Designing a minibinder against a bacterial carboxylesterase

The target is a bacterial carboxylesterase, with this sequence: MGGTLALNLAARFPTIVHGIIPINSPVGIFEPPLAELVLNRSAPARVPGIGSDIKDPMASELAYAELPVSCAREVFVLITATSAILSKVTCPVLAMHSREDHVVPPRNGQRILESVGSDEVRLLWLNNSYHVATLDNDKDLIVERAGRFIEDLRG

The starting minibinder is: MSLWEEMAEIVRRLGPLLGNVIIALEPEEGRLILIDRDGNVRIKRYDNPERLLRALEEFFREVGVPREEAERFLEELREVLRRRR

Folding the sequences together gives this model.
Amino acid sequence: MGGTLALNLAARFPTIVHGIIPINSPVGIFEPPLAELVLNRSAPARVPGIGSDIKDPMASELAYAELPVSCAREVFVLITATSAILSKVTCPVLAMHSREDHVVPPRNGQRILESVGSDEVRLLWLNNSYHVATLDNDKDLIVERAGRFIEDLRG
Amino acid sequence: MSLWEEMAEIVRRLGPLLGNVIIALEPEEGRLILIDRDGNVRIKRYDNPERLLRALEEFFREVGVPREEAERFLEELREVLRRRR
Repeated sequence: MGGTLALNLAARFPTIVHGIIPINSPVGIFEPPLAELVLNRSAPARVPGIGSDIKDPMASELAYAELPVSCAREVFVLITATSAILSKVTCPVLAMHSREDHVVPPRNGQRILESVGSDEVRLLWLNNSYHVATLDNDKDLIVERAGRFIEDLRG
Repeated sequence: MSLWEEMAEIVRRLGPLLGNVIIALEPEEGRLILIDRDGNVRIKRYDNPERLLRALEEFFREVGVPREEAERFLEELREVLRRRR
């Protein structure tokens, strides 16, 4: 969700945001069960959480056991609103996406690449991580490539 | 034919011969598109052909374009720039 918010802010505040690195960020392409849950007015107030989507068995993320459906709906609204203004993102973008992200379909990375209005956009595939990539096997690659991107921004 | 169009023609003609990369140059905006063997993508608009050339040298090393192929390709682009100065 942080990456989707970063895209939204970059679109809305182009003079302040000088570059963004969305990682495994949703911008409008959903797994069908999630879309069905969000649009179902009869859904229960809470549903089971999906746990941490991490490939490295020695890594863990703190996660709630259940997901409030109202939170899922608010997230859906943010993603939809951000999707509608992606063309207003004009700063450099380094999008990263895990090929095996089981929460956010990998096509979201391609959608960012295709939709932002930036003069410079990059898509980097993470081949050894699931959704929580910053805690997963590619965490050092993420840091290294983010660092290079930040240095490129400075000139 | 503009400088960008001449460079784009070289990219169109010689780019498919490069190993480990797909390259396209859209001449109207100086927009470079690079795709490596893993499907990683870089798109960047350049307003200066010399900056594009320097970026290509770095990109080709990063993605592993065979050195002889990269050097041959880059020299064709450099020759265009030399003729147009």

All structures here are computer models, and every effect on binding is predicted from them rather than measured.

Would you keep the binder mutation K44L or drop it?

Prediction: Either way; binding barely shifts. Lys44, on the binder's third strand, packs against the target's Glu120 and forms a salt bridge with it. Leucine preserves only the packing. The binder's Arg45 also loses its salt bridge to target Asp119, while the binder's Glu62 gains one to target Arg145, so the changes may roughly cancel. The starting design remains the parent, the best so far and the basis for the next design.

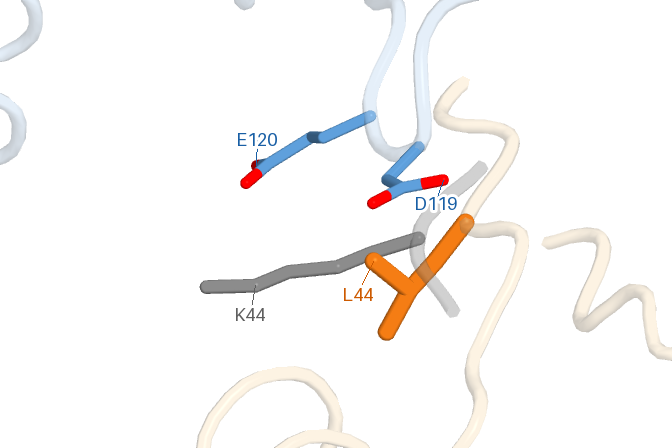
K44L near target Asp119 and Glu120, with the old side chain in gray, the new one in orange and target residues in blue. Dashes in these pictures mark polar contacts in a single prediction; the discussion ignores those that don't recur across predictions.

How should the E58S design rank against the parent?

Prediction: Above it. Position 58 is on the binder's second helix, where neither glutamate nor serine makes a steady contact with the target, so the contacts do not explain the gain. E58S is carried forward into the new parent.

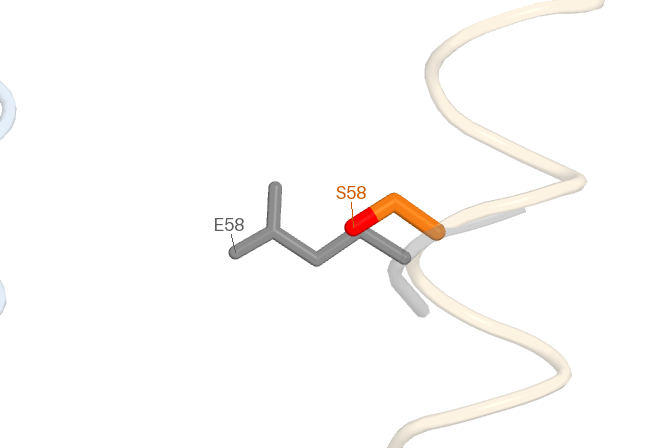
E58S, with no target residue close enough to be drawn.

Real talk, is K44A bad news for binding?

Prediction: No, it's neutral news. Alanine still rests against the target's Glu120 but cannot form lysine's salt bridge. The binder's Arg42 also ceases to sit near the like-charged target Arg145. The salt bridge at position 44 again appears dispensable, and the parent is unchanged.

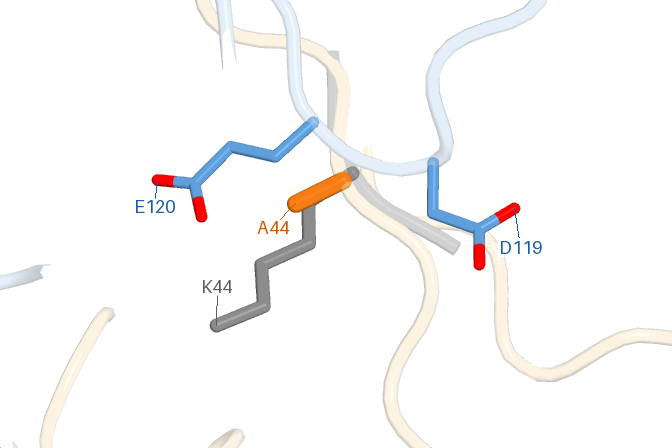
K44A beside target Asp119 and Glu120.

Would K44R be a step backward for this binder?

Prediction: Yes, binding worsens. Arginine retains the positive charge that pairs Lys44 with the target's Glu120, yet the model can no longer place the binder reliably. Charge alone is evidently not enough, and arginine's longer, broader side chain may fit poorly here. Lys44 stays.

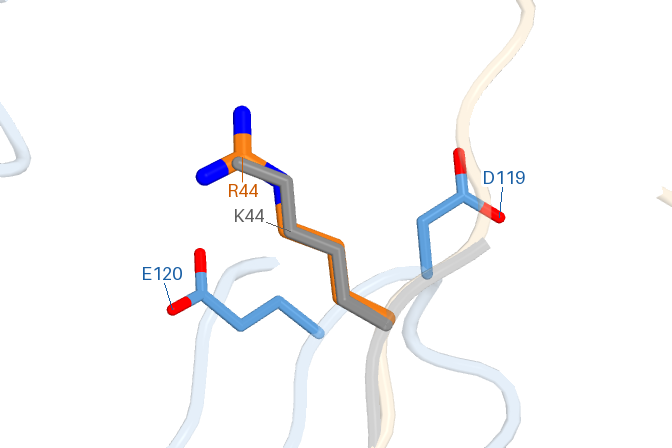
K44R with target Asp119 and Glu120.

Tell me if R45G compromises binding.

Prediction: Yes, severely. Arg45, in the loop just after the binder's third strand, packs on the target's Asp119, forms a salt bridge with it and shares a backbone hydrogen bond with it. With glycine, no dependable complex emerges. Glycine removes the side chain and makes the backbone more flexible, and either change could loosen this end of the strand. The mutation is dropped.

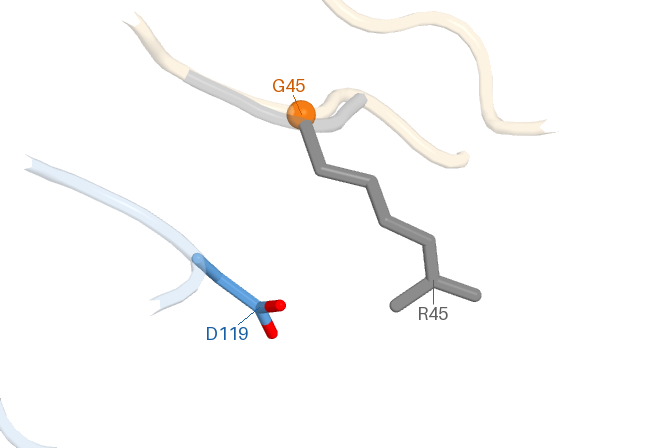
R45G, overlaid on the parent's pose, next to target Asp119.

In a word or two, what does K44L do to binding now that the parent carries Ser58?

Prediction: Large improvement. As before, leucine packs on the target's Glu120 without lysine's salt bridge. This time, though, the binder's Tyr46 gains a hydrogen bond to Glu120, its Ser58 gains one to target Asp152, and its Glu62 packs against target Arg145. The binder's Arg42 also loses its like-charge approach to Arg145.

Leucine may help both the strand and the second helix settle against the target, in a way that depends on Ser58. Alanine brings no such gain in the same background, which suggests that leucine's nonpolar bulk matters. A mutation that is neutral in one parent can thus be valuable in another. K44L joins E58S in the parent.

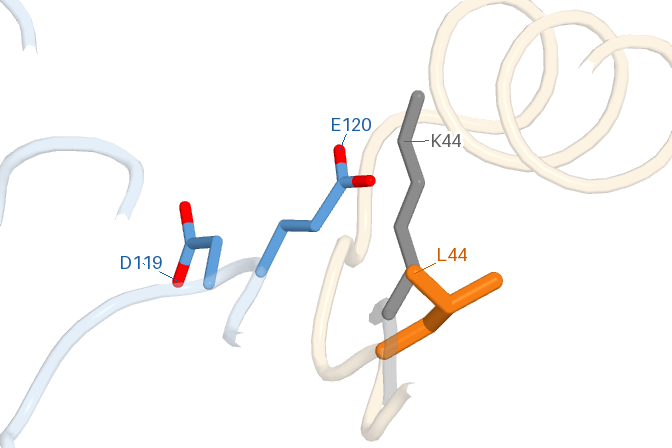
K44L in the Ser58 background, with target Asp119 and Glu120.

Is N40R one to keep or to drop?

Prediction: Drop it; binding suffers badly. Asn40, on the binder's third strand, packs against the target's Leu124 and hydrogen-bonds to the backbone of target Trp125. The arginine design has no convincing docked arrangement. A long, charged side chain probably cannot reproduce the close fit of a short amide against that backbone.

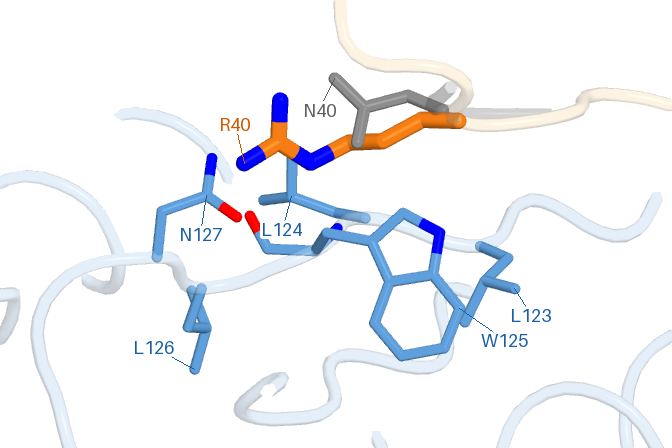
N40R, laid onto the parent's pose, alongside target residues Leu123 to Asn127.

Where does E62A rank relative to the parent?

Prediction: Far below it. Glu62, on the binder's second helix, packs on the target's Arg145 and forms a salt bridge with it. Alanine has neither the reach nor the charge, and the binder's placement becomes uncertain. With the target's Arg122 and Arg148 also nearby, this positive patch seems to need an acidic partner. Glu62 is retained.

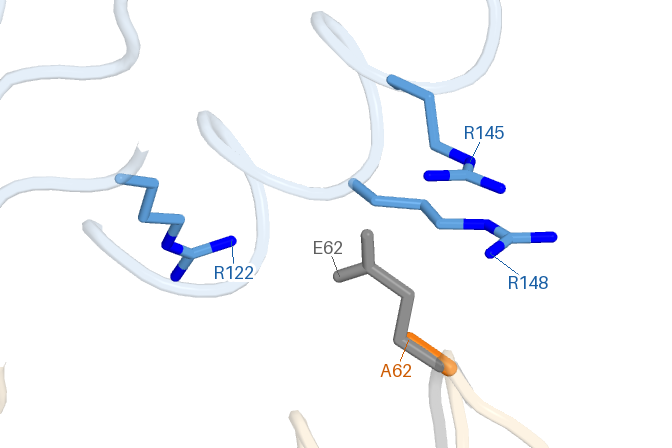
E62A, superimposed on the parent's pose, facing target Arg122, Arg145 and Arg148.

Honestly, is N40I bad news for binding?

Prediction: Yes, very bad news. Isoleucine might seem a good match for the target's Leu124, and its branched shape generally suits strands. But its side chain cannot make Asn40's hydrogen bond to the target's Trp125 backbone, and the model finds no trustworthy binding position. Nonpolar surface apparently cannot replace that bond, and the parent keeps Asn40.

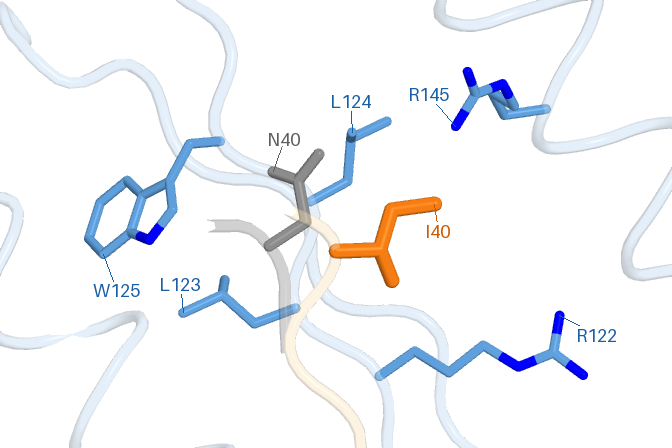
N40I near target residues Arg122 to Trp125 and Arg145.

Would E62D set this binder back?

Prediction: No, it is a step forward. Aspartate keeps the negative charge on a shorter side chain. Where Glu62 forms a salt bridge with the target's Arg145, Asp62 forms them with target Arg122 and Arg148, while still packing on Arg145 and adding a backbone hydrogen bond to it. The binder's Arg51 also gains a salt bridge to target Asp119.

There are costs. The binder's Tyr46 loses its hydrogen bond to target Glu120, and like charges draw together: binder Asp62 with target Asp152, binder Arg42 with target Arg145, and binder Arg61 with target Arg122. Fuller engagement of the arginine patch seems to outweigh these, and E62D is carried forward.

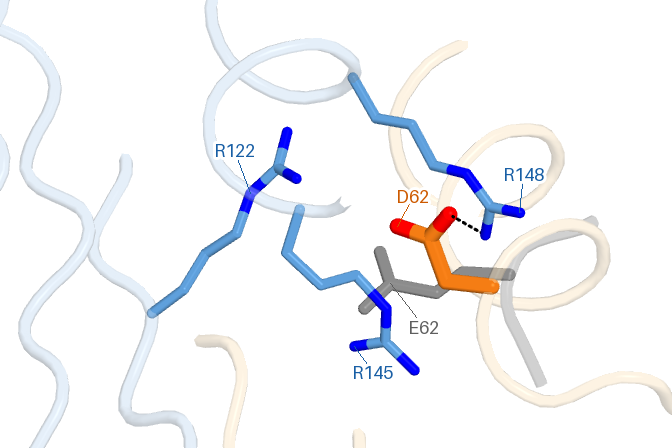
E62D among target Arg122, Arg145 and Arg148.

Does I43V compromise binding?

Prediction: No, binding is intact. On the binder's third strand, valine packs against the target's Leu113 and shares backbone hydrogen bonding with target Val121, just as isoleucine does. Both are branched, nonpolar residues, and isoleucine's extra carbon appears to add little. With nothing gained, Ile43 stays.

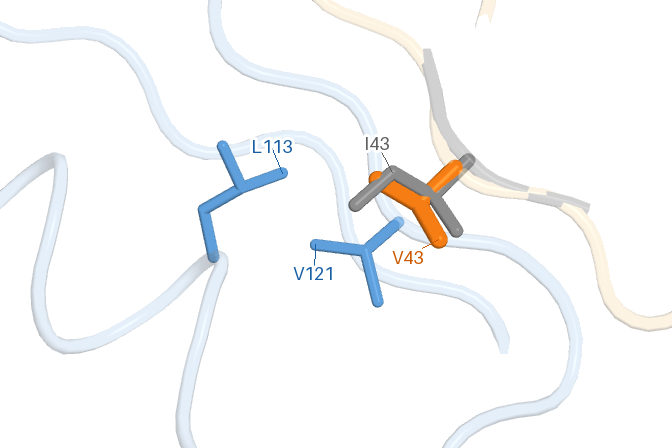
I43V against target Leu113 and Val121.

Briefly, what is the binding consequence of N40Y?

Prediction: Steep decline. Tyrosine spreads across the target's Arg122, Leu123 and Leu124 but gives up asparagine's hydrogen bond to the target's Trp125 backbone. The binder's Gly39 loses its own backbone bond to Trp125, and its Leu44 no longer packs on target Glu120, although a like-charge approach between binder Arg42 and target Arg145 disappears too. The ring probably pushes the strand out of position. Like arginine and isoleucine, tyrosine is rejected in favor of the small, polar Asn40.

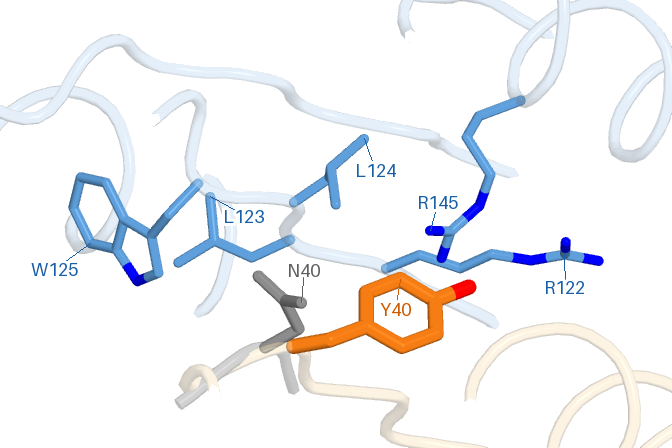
N40Y with target residues Arg122 to Trp125 and Arg145.

Would you keep D47E or drop it?

Prediction: Either way; binding holds about level. Position 47 lies in the loop after the binder's third strand, and neither acidic residue touches the target consistently. Elsewhere, the binder's Arg61 loses both its packing and its like-charge proximity to target Arg148, and the binder's Asp62 stops packing on target Arg145, with no clear net effect. The parent keeps Asp47.

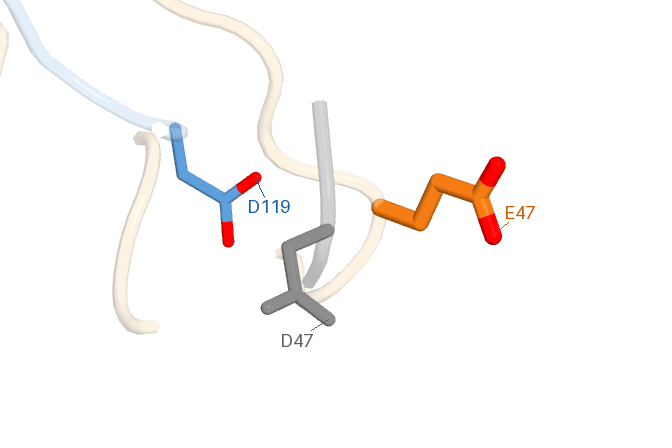
D47E near target Asp119.

How should R42W be ranked against the parent?

Prediction: Above it. Arg42, on the binder's third strand, packs on the target's Arg122, which puts its positive charge close to both that residue and target Arg145. Tryptophan keeps the packing without the repulsion, and its broad aromatic face is chemically well suited to an arginine neighbor.

The binder's Tyr46 also regains its hydrogen bond to target Glu120 and packs against it. The binder's Arg51 loses its salt bridge to target Asp119, while its Asp62 is no longer close to the like-charged target Asp152. R42W becomes part of the parent.

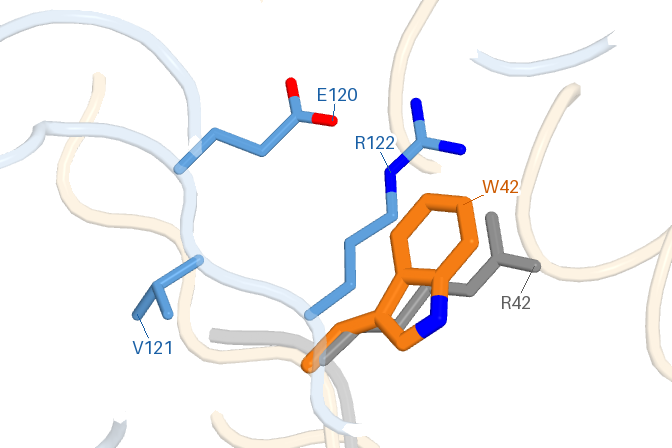
R42W beside target Glu120, Val121 and Arg122.

Frankly, is L17E bad news for binding?

Prediction: Yes, binding suffers. Position 17 is on the binder's first helix and has no steady target contact as either leucine or glutamate, so the interface offers no explanation. A charge in place of leucine might disturb the binder's own packing, but that is conjecture. Leu17 stays.

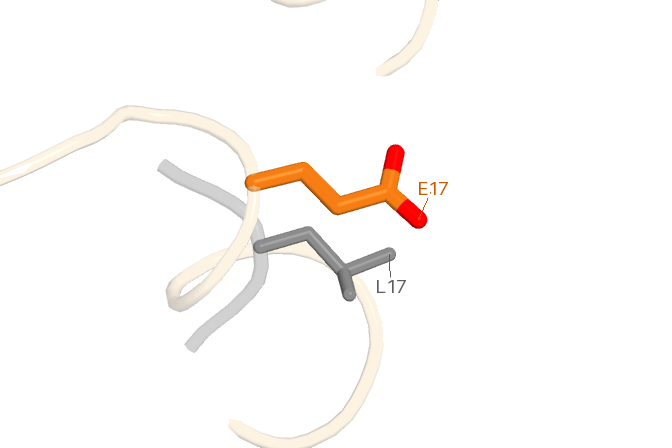
L17E, with no target residue near enough to appear.

Would W42Y be a step backward?

Prediction: Yes, a long one. Tyrosine packs on the target's Arg122, as tryptophan does, and even adds a hydrogen bond to it. Salt bridges also appear from binder Arg45 to target Asp119 and from binder Asp62 to target Arg145, and the binder's Arg54 packs on target Asp152.

However, the binder's Tyr46 loses its packing on target Asp119 and Glu120 and its hydrogen bond to Glu120. Tryptophan's larger ring system may hold the strand in a position that supports the following loop, which the new contacts apparently cannot make up for. Trp42 is kept.

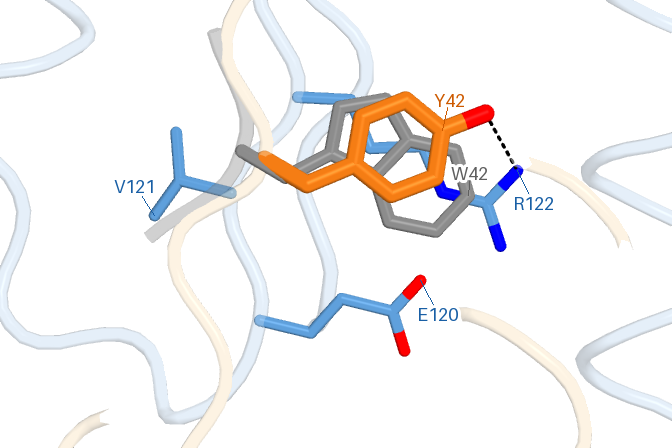
W42Y with target Glu120, Val121 and Arg122.

Tell me whether R54E compromises binding.

Prediction: Yes, heavily. Arg54, on the binder's second helix, hydrogen-bonds to the backbone of Gly155, the last residue of the target sequence. Glutamate makes no lasting contact. It cannot donate that hydrogen bond, and its negative charge may be unwelcome near the target's chain end and Asp152. The parent retains Arg54.

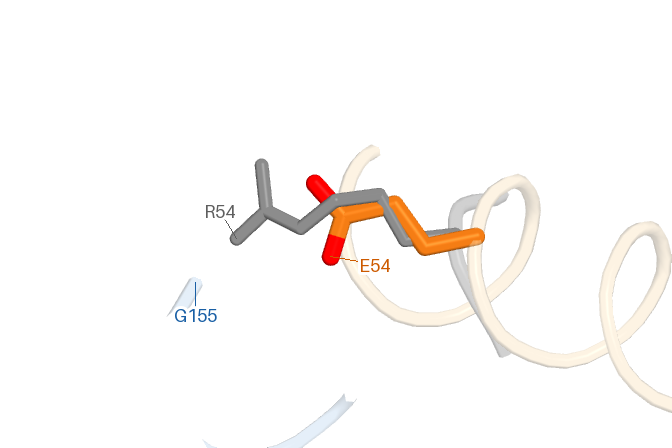
R54E near target Gly155.

What does Y46F mean for binding?

Prediction: Decline. Tyr46, in the loop after the binder's third strand, packs on the target's Asp119 and Glu120 and hydrogen-bonds to Glu120. Phenylalanine lacks only the hydroxyl group, yet it holds none of these contacts, and the binder's Asp47 ends up near the like-charged Asp119. The hydroxyl probably anchors the ring against this acidic surface. Tyr46 stays.

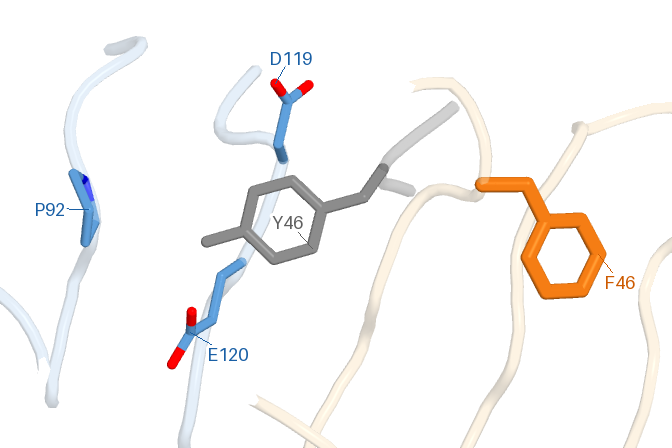
Y46F with target Pro92, Asp119 and Glu120.

Which design comes out best overall?

It is the one carrying E58S, K44L, E62D and R42W, which has a confidently modelled interface and is predicted to bind far better than the starting design. Its sequence is: MSLWEEMAEIVRRLGPLLGNVIIALEPEEGRLILIDRDGNVWILRYDNPERLLRALESFFRDVGVPREEAERFLEELREVLRRRR

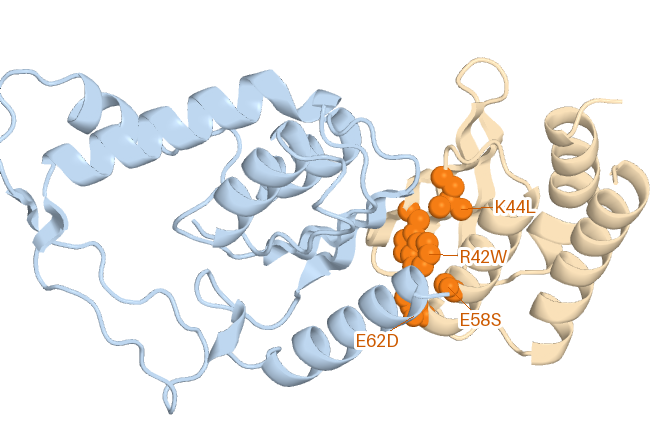
The final complex, with the target in pale blue, the binder in pale orange and the side chains that differ from the start as orange spheres.

What does this target want from a binder?

The predictions favor a binder strand that pairs with the target's strand from Glu120 to Trp125. Backbone hydrogen bonds run from binder Gly39, Val41 and Ile43 to target Trp125, Leu123 and Val121, flanked by bonds from binder Asp38 to target Arg99 and from binder Arg45 to target Asp119.

Along that stretch of the binder, they favor the short amide of Asn40 for the target's Trp125 backbone, and branched nonpolar residues at 41 and 43 for target Leu113, with valine and isoleucine about equal at 43. Tryptophan is preferred at 42, against target Arg122. The target's acidic Asp119 and Glu120 are best met by Leu44 (in combination with Ser58), Arg45 and the hydroxyl-bearing ring of Tyr46.

On the binder's second helix, the predictions favor Arg54 for the target's Gly155 backbone, a small polar Ser58 for target Asp152, and an acid at 62, preferably aspartate, for the target's arginine patch. The binder's Arg61 also pairs with Asp152, though it is untested by mutation.

The binder changes they disfavor are larger or nonpolar replacements for Asn40, arginine or tyrosine in place of Trp42, arginine at 44, glycine at 45, loss of the hydroxyl at 46, charge reversal at 54 and removal of the acid at 62. Glutamate at 17 is also disfavored, even though that position makes no steady contact with the target.